# Fitting a helical minibinder to a DUF302 domain protein

The starting design was a 63-residue minibinder of three helices, set against a DUF302 domain-containing protein from a Tissierellia bacterium. All structures and changes in binding described here were computed, not measured in the laboratory.

Target sequence: MNIIYEKTTDKSVAQAIESVKAELKKREFGVLFELDMKAKLQEHDLELNGHAVIMDVCNPKQAQKVLNESLSVGYFLPCKIAVFSRDGKTTIGTLLPSELMEQMPGLDLKETAEAVEQVLRESVDAAANS

Starting design: MTTKEILLGAQAMSSLAFAKKNGKPEEIYDFWKEFFKKLGFDEQVIEFFLEMMEELMEEMEKS

Predicted complex (target, then binder):
Amino acid sequence: MNIIYEKTTDKSVAQAIESVKAELKKREFGVLFELDMKAKLQEHDLELNGHAVIMDVCNPKQAQKVLNESLSVGYFLPCKIAVFSRDGKTTIGTLLPSELMEQMPGLDLKETAEAVEQVLRESVDAAANS
Amino acid sequence: MTTKEILLGAQAMSSLAFAKKNGKPEEIYDFWKEFFKKLGFDEQVIEFFLEMMEELMEEMEKS
């Protein structure tokens, strides 16, 4: 089961985040929220070697469509893209919605999940390579 | 902490926030706890996310 899609880049974390936002905007997705995971772990006396930022990303029209079809899809929204550095390398990663939704029985929104998933893959690829 | 742990942990937090507004947060908590174990997450990482999830449930109960 391959639930994660990720690419490495020579960009800094800050440059990668900016690129992700730009590529998502081209595809009508926006970033709703950013979480600094290193800071969060430190609040619990845990240390992250490197930096990690997690972005909540959303296409509002698509979210409206899928939630109107099945409210249960809300358990898997918003989509997440992470950008993190470790040992001088930056990685951009995302969860694949179709693989995640298979873990909750009774959902039949695979076509919509795959469409969003393709946007996530394309955005990660373009951000890593631009 | 791996990419999988980071992303799925963050997703679990969003999922639980949704469950608190729309029903059955305890079932969603149990689902994610079992899912983290199934995927073989590091025990300390599991504990971290479960603590964050418990804090979220407590914060949402206060008003």
């Amino acid at each position: 089961m391959n639930i994660i899609y990720e690419k490495t880049t020579d960009k800094s974390v800050a440059q990668a985040i900016e690129s992700v936002k730009a590529e998502l905007k081209k595809r009508e997705f926006g970033v709703l929220f950013e979480l600094d995971m290193k800071a969060k772990l430190q609040e619990h006396d845990l240390e992250l070697n490197g930096h990690a930022v997690i972005m909540d990303v959303c296409n509002p029209k698509q979210a409206q469509k899928v939630l109107n079809e099945s409210l249960s899809v809300g358990y898997f929204l918003p989509c997440k893209i992470a950008v993190f550095s470790r040992d001088g390398k930056t990685t951009i990663g995302t969860l694949l919605p179709s693989e995640l939704m298979e873990q909750m029985p009774g959902l039949d929104l695979k076509e919509t999940a795959e469409a969003v998933e393709q946007v996530l893959r394309e955005s990660v690829d373009a951000a890593a390579n631009s | 902490m791996t990419t999988k742990e980071i992303l799925l942990g963050a997703q679990a937090m969003s999922s639980l926030a949704f469950a608190k507004k729309n029903g059955k947060p305890e079932e969603i908590y149990d689902f994610w706890k079992e899912f983290f174990k199934k995927l073989g997450f590091d025990e300390q990482v599991i504990e971290f996310f479960l603590e964050m999830m418990e804090e979220l449930m407590e914060e949402m109960e206060k008003s």

Helix 1 lay across the target's strands, with its Leu7 among largely nonpolar side chains and its Gln11, Ser14 and Ser15 forming hydrogen bonds. Farther along, binder Phe18 and Ala19 met target Tyr75, as did Ile28 from helix 2. Helix 3 placed Phe48 against a mostly helical stretch of the target running from Met37 to Leu46.

Each trial altered the best binder found so far, called the parent sequence.

## 1. A10L, F49L, M52E and E55R

In the binder, Ala10 touched target Ile54 and Lys80, Phe49 touched target Met37, Met52 lay against target Lys40, and Glu55 grazed target His44. Together, the changes probably impaired binding, according to the prediction, and were dropped. No reliable pose emerged, so the loss could not be traced to any one contact.

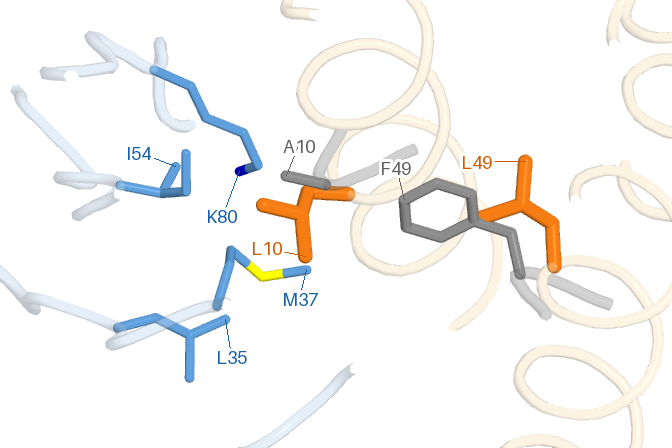
A10L and F49L beside target Leu35, Met37, Ile54 and Lys80, with old side chains in gray, new ones in orange and target residues in blue. In every panel, a dashed line is a polar contact in that particular model; the discussion ignores those that don't recur across predictions.

## 2. K4R

Binder Lys4, early in helix 1, rested on target Ile3 and Ile4. The K4R variant was expected to bind about as well as the parent sequence and was not kept. Arginine retained only the Ile4 contact, but one long, positively charged side chain apparently served as well as the other.

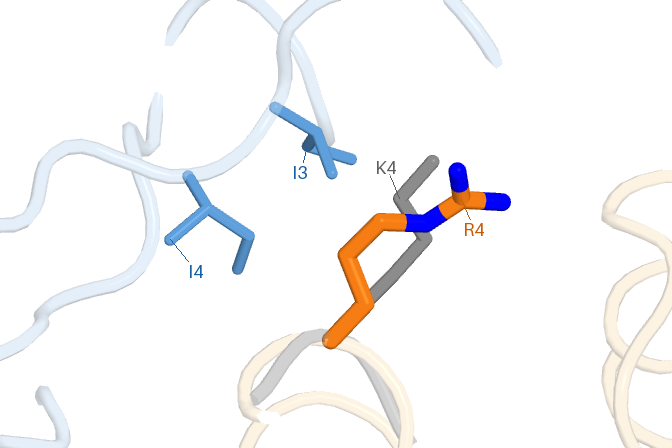
K4R beside target Ile3 and Ile4.

## 3. L7W

Binder Leu7 sat among target Ile4, Lys80, Ala82, Thr94 and Leu95. In predicted binding, L7W made the binder inferior to the parent sequence, which was retained. Tryptophan kept these neighbors and added target Ile81, Phe84 and Gly93, but hydrogen bonds from binder Thr3 to target Glu6 and binder Glu51 to target His44 disappeared. The bulky indole may have shifted how the binder sat, giving wider contact but a poorer fit.

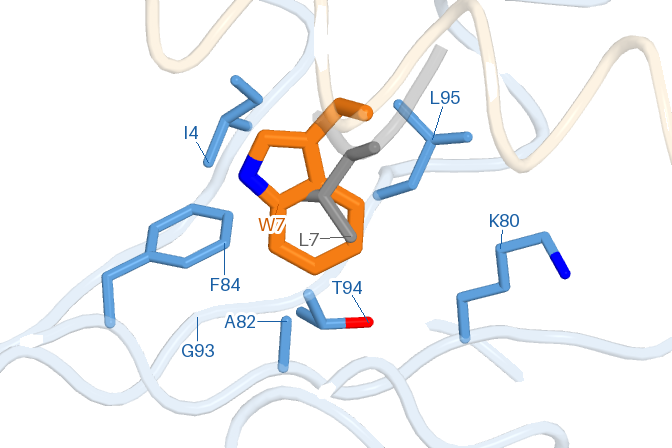
L7W among target Ile4, Lys80, Ala82, Phe84 and Leu95.

## 4. A10Q

The methyl group of binder Ala10 faced target Ile54 and Lys80 from helix 1. A10Q had a neutral influence on modelled binding and was not adopted. Glutamine reached farther, adding target Leu35 and Met37, while binder Thr3 lost its hold on target Glu6 and Phe84. There seemed to be room for a longer side chain, though gains and losses may have cancelled.

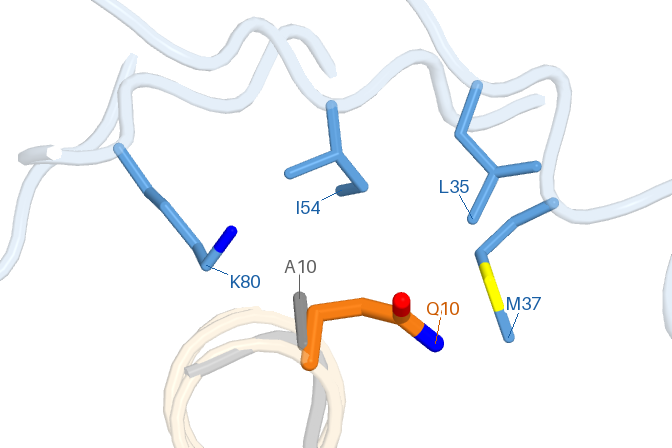
A10Q with target Leu35, Met37, Ile54 and Lys80.

## 5. T3I

Binder Thr3, at the start of helix 1, formed a hydrogen bond with target Glu6 and touched target Phe84. T3I was predicted to improve binding and entered the parent sequence.

Isoleucine gave up the hydrogen bond and settled against target Ala82, Phe84 and Thr91. Elsewhere, binder Ile6 reached target Phe84, binder Trp32 reached target Leu100, and the backbone of binder Gly23 formed a hydrogen bond with target Tyr75. Covering this largely nonpolar strand surface was probably worth more than a polar bond for which water could compete.

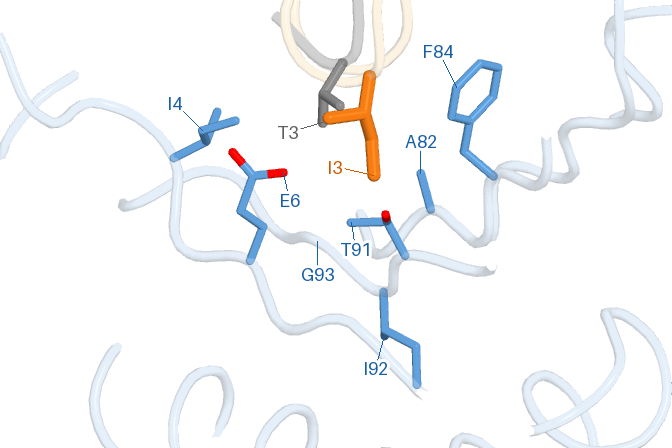
T3I with target Glu6, Ala82, Phe84 and Thr91.

## 6. L7V, F18Y, I28V and E51D

Binder Leu7 now spanned target Ile4, Lys80 to Ala82 and Gly93 to Leu95. Binder Phe18 covered target Leu71, Gly74 and Tyr75, while binder Ile28 and Glu51 touched target Tyr75 and His44, respectively. The variant was expected to bind less tightly than the parent sequence and was set aside.

Val7 reached only target Ile4 and Leu95, and Asp51 had no lasting partner. Tyr18 formed a hydrogen bond with the backbone of target Leu71, and Val28 stayed on target Tyr75. Underfilling the space around position 7 was a plausible cause, although no variant isolated it.

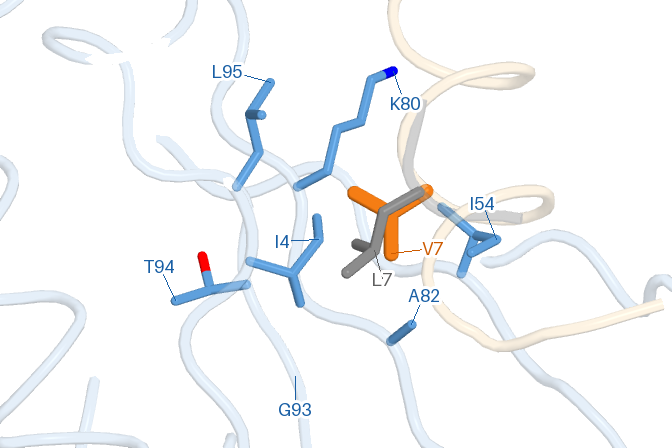
L7V among target Ile4, Lys80, Ala82 and Leu95.

## 7. A19G

Binder Ala19, late in helix 1, lay against target Tyr75. In computed binding, A19G left the binder on par with the parent sequence, and alanine stayed. Glycine only brushed the ring, and the hydrogen bond from binder Gly23 to that tyrosine was lost, suggesting that neither this bond nor the methyl group contributed much.

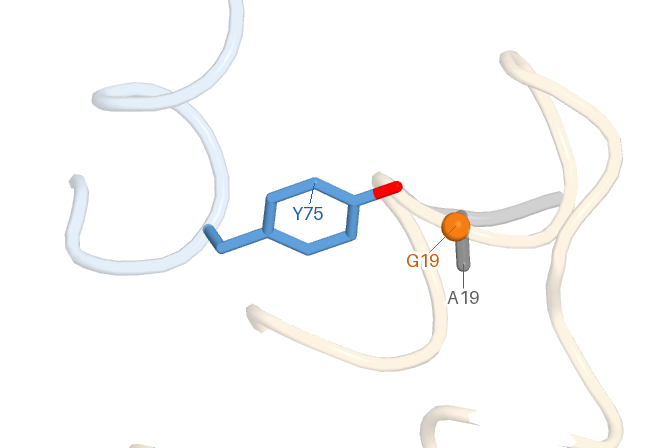
A19G beside target Tyr75.

## 8. I3L, L7V, S15L and E55V

Binder Ile3 and Leu7 covered the target's strands around Ala82. Binder Ser15 formed a hydrogen bond with the backbone of target Tyr75, and binder Glu55 scarcely reached target His44. The combination strongly disfavored predicted binding and was discarded.

The complex could not be modelled with confidence. Reshaping two packed side chains while removing a bonding hydroxyl may have unseated helix 1, but the share of each change remained unknown.

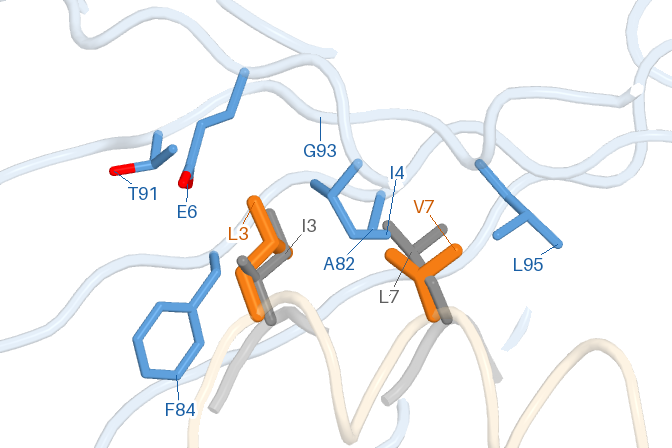
L7V and I3L with target Ile4, Ala82, Phe84, Thr91 and Leu95.

## 9. M52E

Binder Met52, in helix 3, leaned on target Lys40. M52E probably made no difference to binding, as modelled, and was not carried forward. Glutamate formed a salt bridge with that lysine and a hydrogen bond with target His44. These attractions may only have repaid the cost of stripping water from the charged groups.

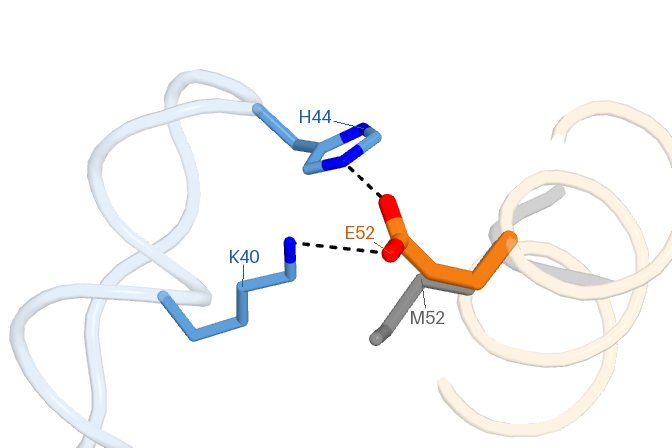
M52E with target Lys40 and His44.

## 10. A10H, I28M, L39A and F49Y

In the parent sequence, binder Ala10, Ile28, Leu39 and Phe49 touched target Lys80, Tyr75, Met1 and Met37, respectively. The variant was expected to bind more tightly, and all four changes were carried forward.

His10 extended to target Met37 and Ile54 while keeping Lys80, and Met28 bridged target Tyr75 and Met104. Ala39 had no persistent contact, and Tyr49 only skimmed target Met37. The longer reach at positions 10 and 28 could have filled spare space, but neither change was tested alone, and extra reach from glutamine at position 10 had brought no gain.

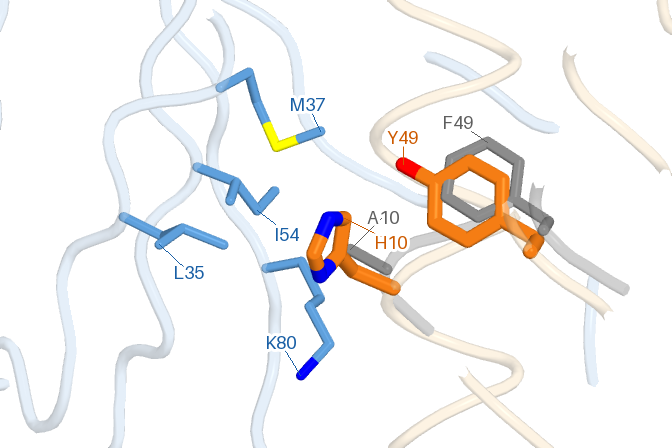
A10H and F49Y with target Leu35, Met37, Ile54 and Lys80.

## 11. F48H

The ring of binder Phe48 nestled among target Met37, Lys40, Leu41, His44 and Leu46. In predicted binding, F48H made the binder far inferior to the parent sequence, and it was rejected. Histidine still touched target Leu41, His44 and Leu46 but lost the others, and binder Met52 also parted from target Lys40. A polar imidazole was probably a poor match for this leucine-lined patch.

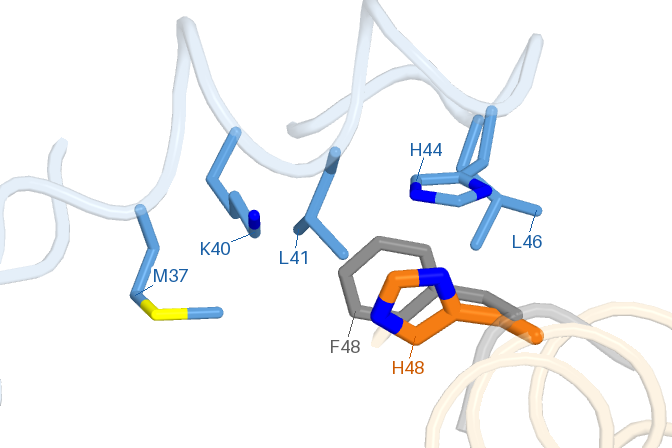
F48H among target Met37, Lys40, Leu41, His44 and Leu46.

## 12. F48I

The same binder Phe48, bedded between target Met37 and Leu46, was next changed to isoleucine. F48I was predicted to make little or no difference to binding, and phenylalanine remained. Isoleucine touched only target Leu41 and Leu46, a narrower footprint than histidine's. Nonpolar character against these leucines therefore seemed to matter more than aromaticity or breadth of contact.

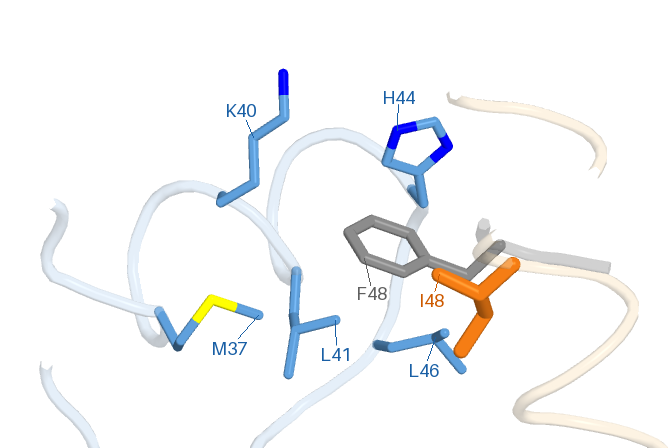
F48I among target Met37, Lys40, Leu41, His44 and Leu46.

## 13. N22Q

Binder Asn22, at the end of helix 1, made only glancing contact with target Leu71. The N22Q variant was expected to bind more tightly than the parent sequence and replaced it. Glutamine lightly brushed target Leu71 and Tyr75, too little to explain the gain. Its greater preference for helical structure may have steadied the end of the helix.

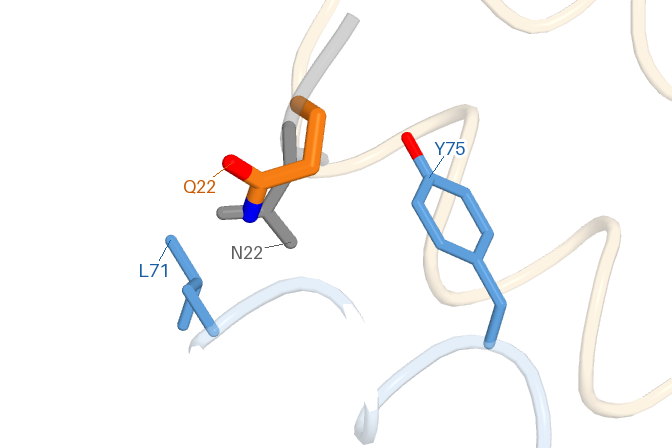
N22Q beside target Leu71 and Tyr75.

## 14. F48S

In the new parent sequence, binder Phe48 contacted target Met37, Leu41, His44 and Leu46. F48S strongly disfavored modelled binding and was not kept. Serine formed a hydrogen bond with the backbone of target His44 and touched Leu46, but left Met37 and Leu41. Binder Met52 again lost target Lys40. As with histidine, a polar group apparently could not stand in for buried hydrocarbon.

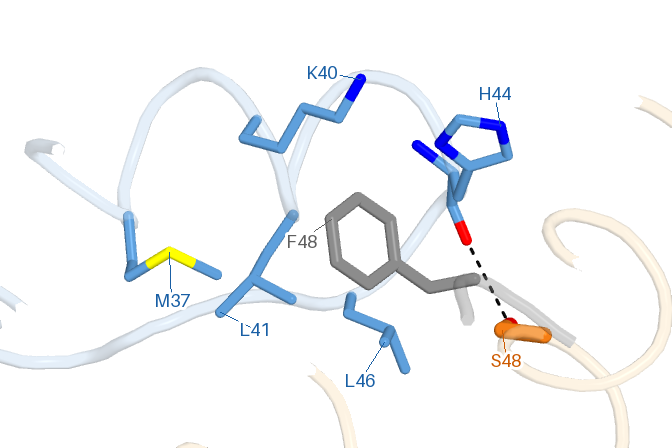
F48S among target Met37, Lys40, Leu41, His44 and Leu46.

## 15. E34N

Binder Glu34, in helix 2, had no lasting contact with the target. E34N probably left binding unchanged, by the prediction, and was not adopted. Asparagine found no partner either, which would explain why removing the charge mattered so little.

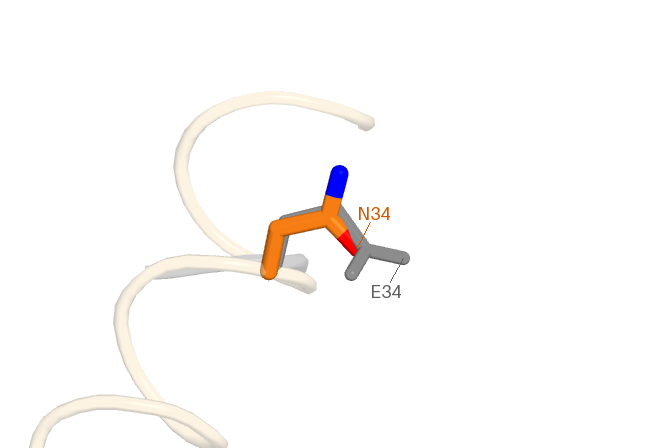
E34N, with no target residue near enough to be drawn.

## 16. K33R

The neighboring binder Lys33 also lacked a stable partner on the target. The K33R variant was expected to bind about as well as the parent sequence, which stayed in place. Arginine preserved the positive charge and likewise stayed out of the interface, so the target presumably met much the same surface.

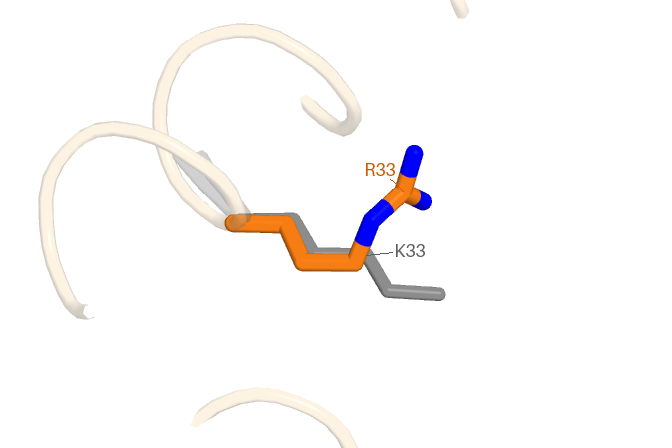
K33R, with no target residue close enough to appear.

## 17. E51D

Binder Glu51, in helix 3, rested against target His44. In computed binding, E51D left the binder on par with the parent sequence, and glutamate was retained. The shorter aspartate no longer held the histidine, suggesting that this contact was dispensable.

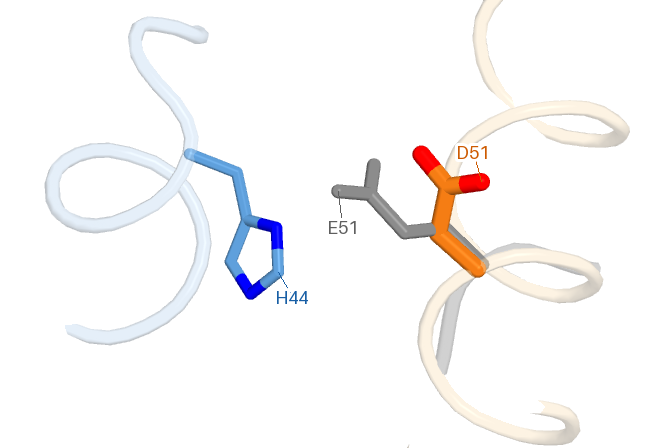
E51D beside target His44.

## 18. L7E, F18L, A19S and F48V

Binder Leu7 lay on the target's strands, binder Phe18 and Ala19 met target Tyr75, and binder Phe48 covered the patch around target Leu41 and Leu46. Together, the changes strongly disfavored predicted binding, and the parent sequence stood. No dependable pose was obtained. Burying a charge at position 7 would probably be costly, but several contact regions changed at once and no single cause could be assigned.

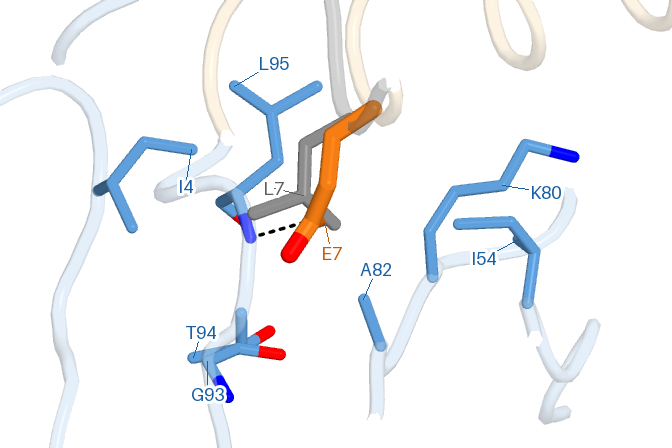
L7E among target Ile4, Ile54, Lys80, Ala82 and Leu95.

## The final design

The best design was the one from trial 13, carrying T3I, A10H, N22Q, I28M, L39A and F49Y. It was predicted to bind far better than the starting design, and its interface was modelled with confidence.

Final sequence: MTIKEILLGHQAMSSLAFAKKQGKPEEMYDFWKEFFKKAGFDEQVIEFYLEMMEELMEEMEKS

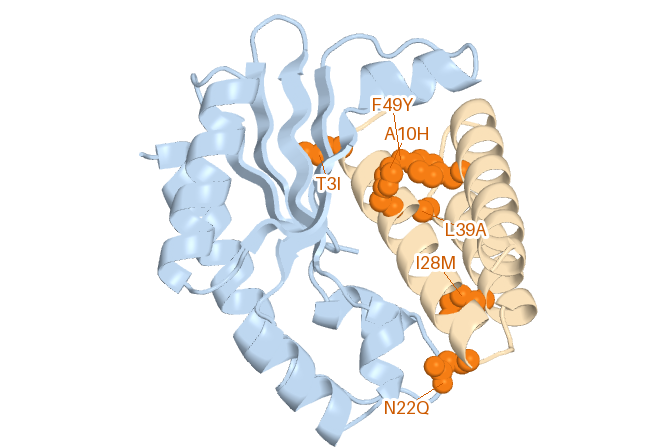
The whole final complex, with the target in pale blue, the binder in pale orange and side chains that differ from the start as orange spheres.

## What the target wants from a binder

The predictions favored nonpolar side chains of suitable size in two regions. On the target's strands, around Ala82, Phe84 and Leu95, they favored isoleucine at binder position 3 and leucine at position 7. Against target Leu41 and Leu46, they favored a hydrophobic residue at position 48, where phenylalanine and isoleucine served about equally.

The final model also had binder Phe18 on target Tyr75, hydrogen bonds from binder Gln11 and Ser15 to that tyrosine's backbone, and another from binder Ser14 to target Lys80, though none was tested singly. Glutamine was preferred to asparagine at position 22, while binder His10, Met28, Ala39 and Tyr49 were supported only as a group.

Changes away from the interface and an added salt bridge to target Lys40 brought no predicted gain. The predictions argued against tryptophan at position 7, against the combinations that put valine or glutamate there, and strongly against a polar side chain at position 48, even one that made a new hydrogen bond.